# Tuning a minibinder against a nucleotidyl transferase domain protein

Our target is a polymerase nucleotidyl transferase domain-containing protein from Alphaproteobacteria.

Target sequence: MALPVQSIRAVSEHRDVLQAVADLLRQGREKDVRHLLDDVSARSVGPFRSEAAAIAFLRDRLVASLRPKMVWLFGSRARGDARPDSDFDLLVVLPDGLSEAAYIPKAVAAPLVACGLPFDVVPCTWAAFMADRALDGTLVNRVVTEGRLLYQDRVLRRKGAA

Starting binder: MDEEEAEKYMREKFDELAKKLGFKYTLSGFFHIGPNGGYRIPYQKDTTIIRAEYHFTKDEVFLSVYENNKLKSEEILSLR

Every structure and every binding outcome we discuss is a computational prediction, not a measurement.

## His32 to Leu

We begin in the binder's first strand, changing His32 to Leu. This candidate outperforms the start in silico and becomes the running best. Histidine hydrogen-bonds to the target's Glu100 and rests against its Tyr103 and Thr125. Leucine gives up the Glu100 bond but keeps the backbone pairing with target Thr125 and settles against target Tyr103 and Pro123. Binder Phe30 also gains contact with target Tyr103 and Thr125, so improved nonpolar packing may explain the result.

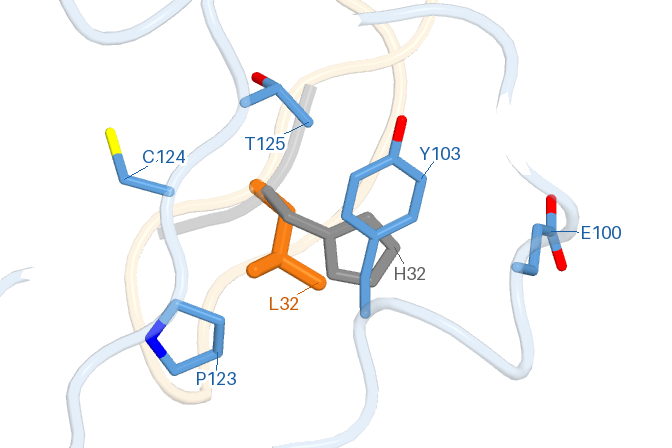
His32 to Leu, with the old side chain gray, the new one orange, and target residues including Glu100, Tyr103, Pro123 and Thr125 blue. Here and below, any dashes link polar atoms that lie close in one sampled model; the text counts only contacts that most of the models share.

## Glu3 to Ile and Phe30 to Trp

Next we pair Glu3 to Ile, in the binder's first helix, with Phe30 to Trp, in its first strand. The result is a predicted loss. Isoleucine only grazes target Glu100, where glutamate had no stable contact. Tryptophan keeps phenylalanine's contact with target Tyr103 but loses Thr125. The larger ring may fit less well, though we cannot separate the mutations.

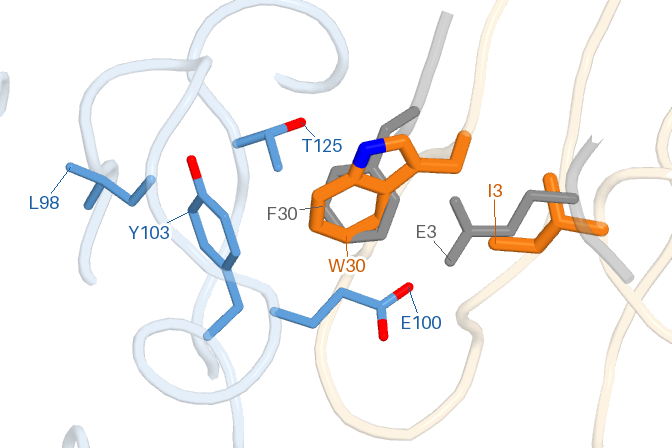
Glu3 to Ile and Phe30 to Trp, with target Leu98, Glu100, Tyr103 and Thr125.

## Arg40 to Glu

In the binder's second strand, Arg40 to Glu comes out far behind in the prediction. Arginine forms a salt bridge with target Asp132, and with glutamate the binder has no reliable placement. Putting a negative charge opposite another plausibly turns attraction into repulsion.

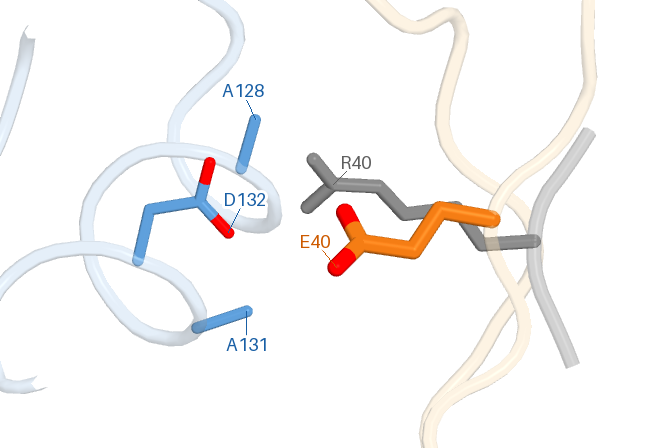
Arg40 to Glu, overlaid on the earlier design's pose, with target Ala128, Ala131 and Asp132.

## Leu32 to Asp and Ile33 to Val

Now we change neighbors in the binder's first strand, Leu32 to Asp and Ile33 to Val. The candidate underperforms badly in silico. In the running best, leucine lies against target Tyr103 and Pro123, and isoleucine against target Ala128; afterward, the docking is uncertain. Burying a charge in that largely nonpolar patch is probably costly, and the shorter valine may contribute.

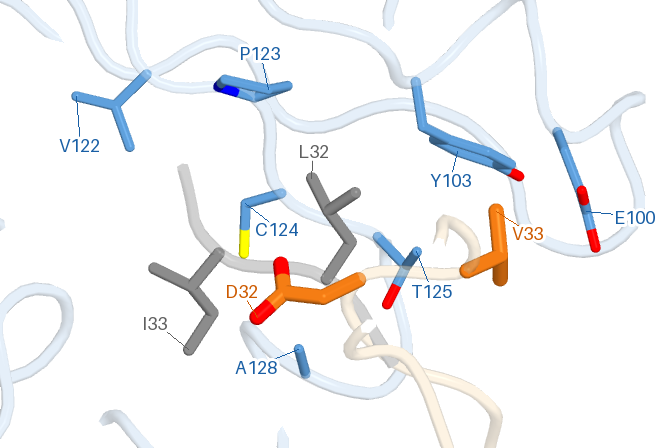
Leu32 to Asp and Ile33 to Val, with target Tyr103, Pro123, Thr125 and Ala128.

## Ile33 to Gly and Phe56 to Trp

Combining Ile33 to Gly with Phe56 to Trp, in a binder loop, brings a large predicted loss. No dependable complex emerges. Glycine removes the side chain that meets target Ala128 and may loosen the strand. Binder Phe56 has no lasting target contact, which makes glycine the likelier cause, although tryptophan could disturb the binder's own fold.

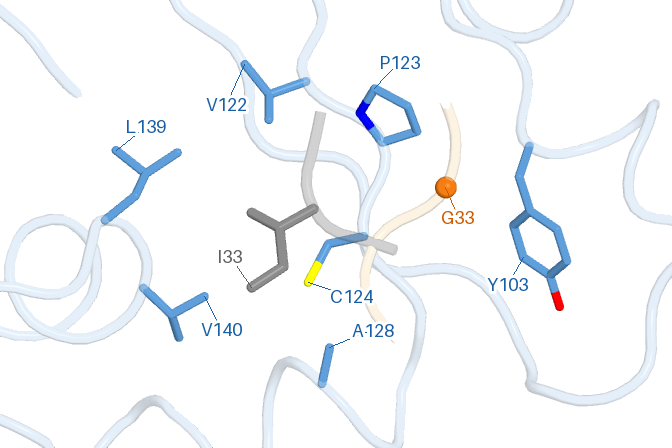
Ile33 to Gly, overlaid on the earlier design's pose, with target Val122, Pro123, Cys124 and Ala128.

## Phe30 to His and Ile33 to Trp

With Phe30 to His and Ile33 to Trp, both in the first strand, the binder falls far behind in the prediction. The original side chains cover target Tyr103, Thr125 and Ala128, and their replacements cannot be placed with confidence. Tryptophan may be too bulky beside target Ala128, while histidine offers a more polar ring than phenylalanine. Either could matter.

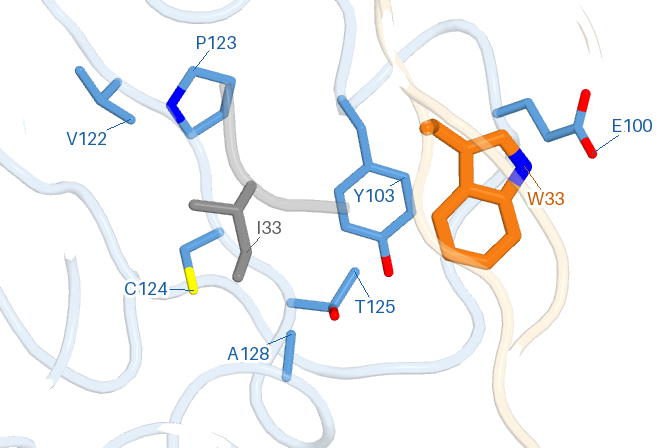
Ile33 to Trp, overlaid on the earlier design's pose, with target Tyr103, Pro123, Thr125 and Ala128.

## Leu32 to Gly and Ile33 to Thr

In the same strand, we take Leu32 to Gly and Ile33 to Thr. This pair underperforms the running best by a wide margin in silico, and its position on the target is unresolved. Glycine has no side chain to offer target Tyr103 and Pro123. Threonine keeps isoleucine's branching but brings a hydroxyl to the position facing target Ala128. Together they probably remove too much nonpolar surface.

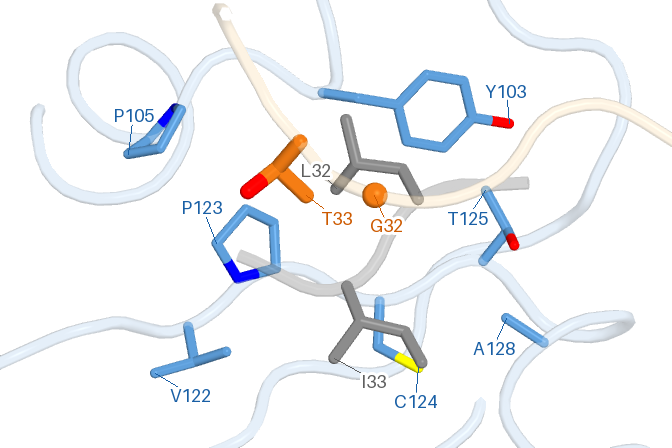
Leu32 to Gly and Ile33 to Thr, overlaid on the earlier design's pose, with target Tyr103, Pro123 and Ala128.

## Pro35 to Glu and Pro42 to Ile

Here we change Pro35 to Glu in a binder loop and Pro42 to Ile in the second strand. We get a predicted gain, and both join Leu32 in the running best. Neither proline has a stable target contact, whereas glutamate brushes target Pro105 and isoleucine brushes target Ala131. Such light contacts explain little. Proline restricts the backbone and lacks an amide hydrogen, so the benefit may lie in backbone geometry at either site.

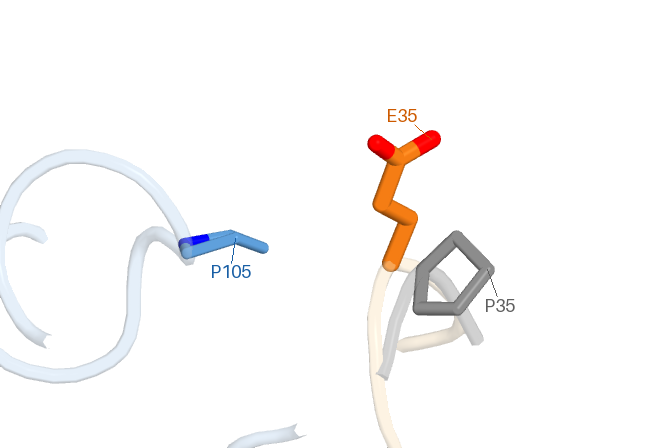
Pro35 to Glu, with target Pro105.

## Phe31 to Asp and Asn69 to Phe

Phe31 to Asp, in the binder's first strand, comes with Asn69 to Phe, in a loop. The predicted loss is large. Binder Phe31 lightly touches target Thr125 and Ala128, while Asn69 nestles against target Ala134 and Leu135 and pairs its backbone with that of target Asp136. The candidate finds no convincing arrangement. A new charge may upset the strand, or the bulky ring may distort the loop.

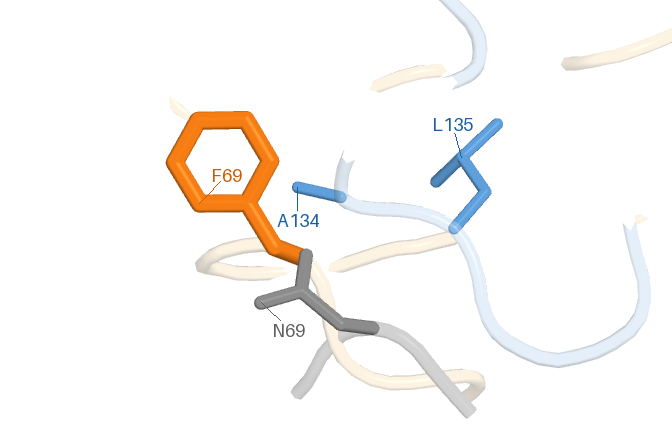
Asn69 to Phe, with target Ala134 and Leu135.

## Gly29 to Phe

Gly29 to Phe, in the binder's first strand, comes out behind in the prediction, so the running best stands. Glycine makes no steady contact, while phenylalanine lies against Ala127 and Ala131 on a target helix. That looks like a reasonable nonpolar match, and the contacts do not explain the loss.

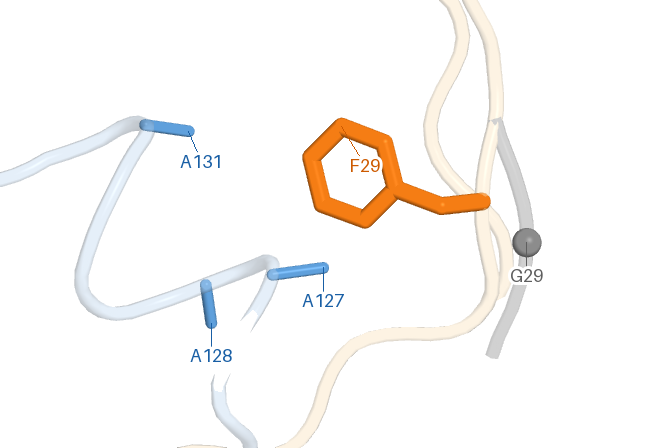
Gly29 to Phe, with target Ala127, Ala128 and Ala131.

## Phe31 to Tyr and Arg51 to Leu

Our next candidate carries Phe31 to Tyr in the first strand and Arg51 to Leu in the third. It underperforms severely in silico, with no trustworthy docking. Leucine cannot replace arginine's salt bridge to target Asp132, which is the likely problem. But tyrosine also adds a hydroxyl to a ring that skims target Thr125 and Ala128, so the cause remains open.

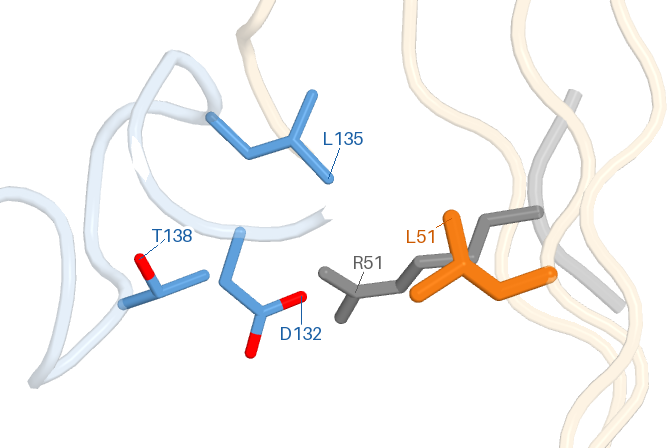
Arg51 to Leu, with target Asp132, Leu135 and Thr138.

## Gly29 to Phe and Leu32 to His

Now we combine Gly29 to Phe with Leu32 to His in the binder's first strand. The pair comes out ahead in the prediction and enters the running best. Where glycine had no steady partner, phenylalanine covers target Ala127, Ala128 and Ala131. Histidine gives up leucine's contact with target Pro123 and restores the hydrogen bond to target Glu100, while binder Phe30 loses its contacts with target Tyr103 and Thr125.

Notice that this candidate differs from Gly29 to Phe alone only at position 32. With Phe29 present, histidine is preferred there, although leucine was preferred in the starting design. Perhaps the strand sits a little differently with each, changing how well the ring fits.

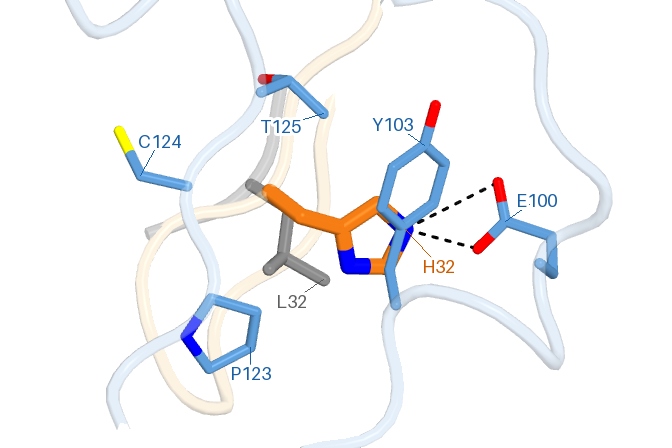
Leu32 to His, with target Glu100, Tyr103, Pro123 and Thr125.

## Glu3 to Asp and Phe29 to Ser

Changing Glu3 to Asp in the binder's first helix and Phe29 to Ser in its first strand gives a predicted loss. Either acid leaves a negative charge near target Glu100. Serine only just reaches target Ala127, where phenylalanine spreads across the alanine patch. Lost packing is the more plausible explanation, though neither mutation is tested alone.

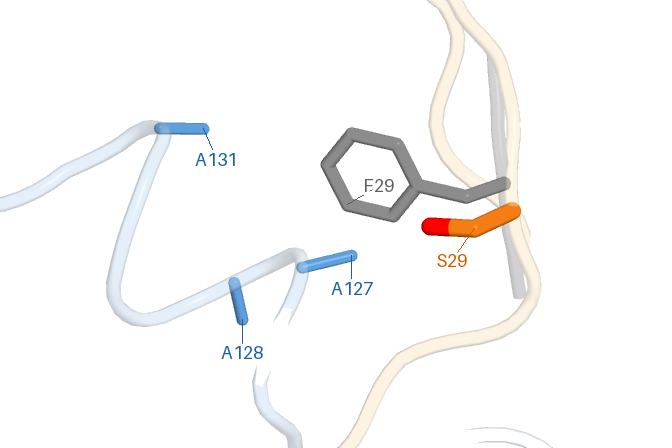
Phe29 to Ser, with target Ala127, Ala128 and Ala131.

## Gly37 to Ile

In the binder's second strand, Gly37 to Ile outperforms the running best in silico, and we carry it forward. Glycine has no consistent target contact, and isoleucine makes only a glancing one with target Glu100. That hardly accounts for the gain. Beta-branched residues favor strands, so isoleucine may steady the binder itself.

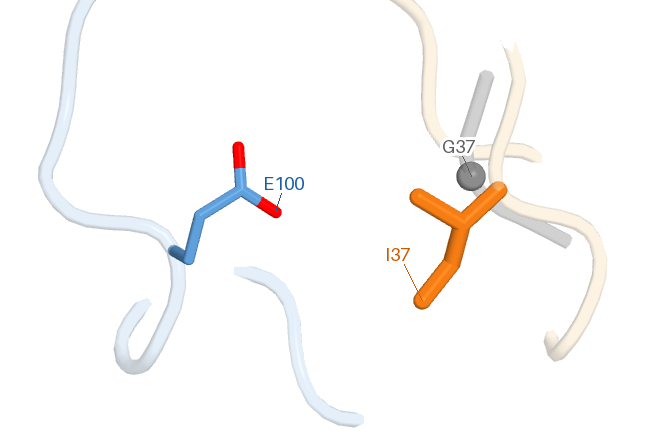
Gly37 to Ile, with target Glu100.

## Lys70 to Asn

Lys70 to Asn, in the binder's fifth strand, produces a large predicted loss. Lysine makes only faint contact with target Asp136, yet with asparagine the complex is no longer well defined. The positive charge may help near this acidic stretch, but the contact alone does not explain so large an effect.

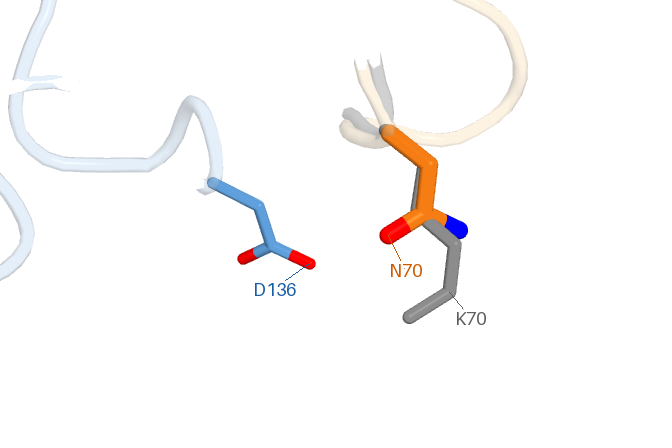
Lys70 to Asn, overlaid on the earlier design's pose, with target Asp136.

## Arg40 to Gln

Back in the second strand, Arg40 to Gln leaves the binder far behind in the prediction. Glutamine can hydrogen-bond but cannot form arginine's salt bridge with target Asp132, and no reliable binding mode appears. Since neutral and negative replacements both fare poorly, we infer that arginine's charge, perhaps with its reach, matters here.

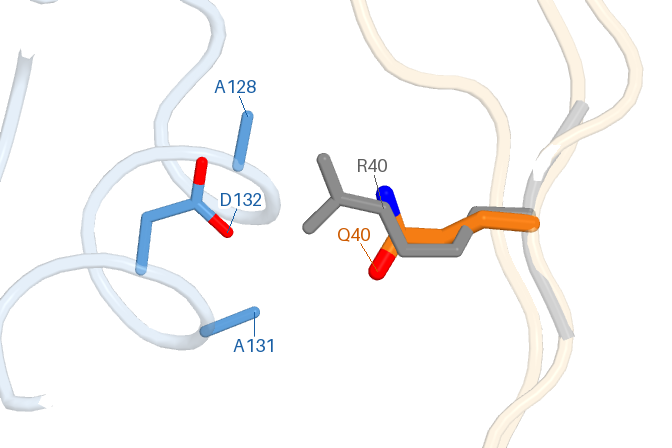
Arg40 to Gln, with target Ala128, Ala131 and Asp132.

## Gly29 to Phe, Pro35 to Glu, Gly37 to Ile and Pro42 to Ile

The best design overall is the candidate that adds Gly37 to Ile. It also carries Gly29 to Phe, Pro35 to Glu and Pro42 to Ile, with position 32 back at histidine. It comes out far ahead of the start in the prediction, with a confidently modelled interface in which binder Glu35 rests against target Pro105.

Final binder: MDEEEAEKYMREKFDELAKKLGFKYTLSFFFHIGENIGYRIIYQKDTTIIRAEYHFTKDEVFLSVYENNKLKSEEILSLR

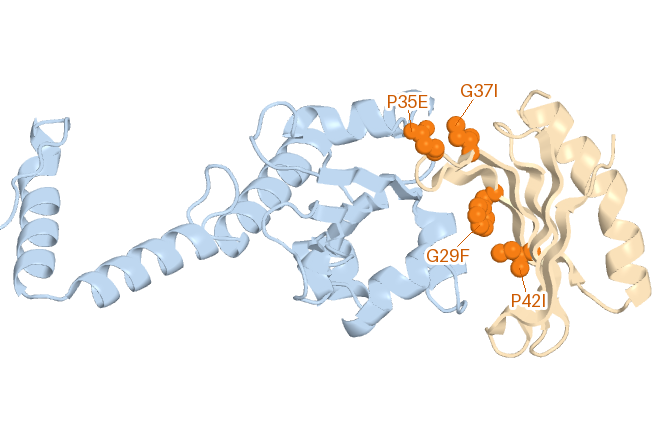
The final complex, with the target pale blue, the binder pale orange, and side chains that differ from the start as orange spheres.

So what does this target want? The predictions favor a binder strand and adjoining loop that pair with the target's backbone, His32 with target Thr125 and Gly34 with target Pro123. They favor a medium-sized nonpolar side chain, binder Ile33, against target Ala128. An aromatic ring at binder position 29 suits the alanine patch when accompanied by His32, so those positions are best chosen together.

They also favor positive charge: binder Arg40 and Arg51 facing target Asp132, and binder Lys70 near target Asp136. Single mutations support Arg40 and Lys70, while the case for Arg51 rests on a paired change. Binder Tyr66 and Asn69 complete the interface around target Leu135. At the margins, the predictions prefer binder Ile37 to glycine, and Glu35 with Ile42 to the prolines.

What they disfavor is removing those positive charges, along with combinations that put acids at binder positions 31 or 32, or that shrink, enlarge or add polarity to Ile33. Added contact alone does not guarantee better predicted binding, because each side chain has to suit its neighbors as well as the target.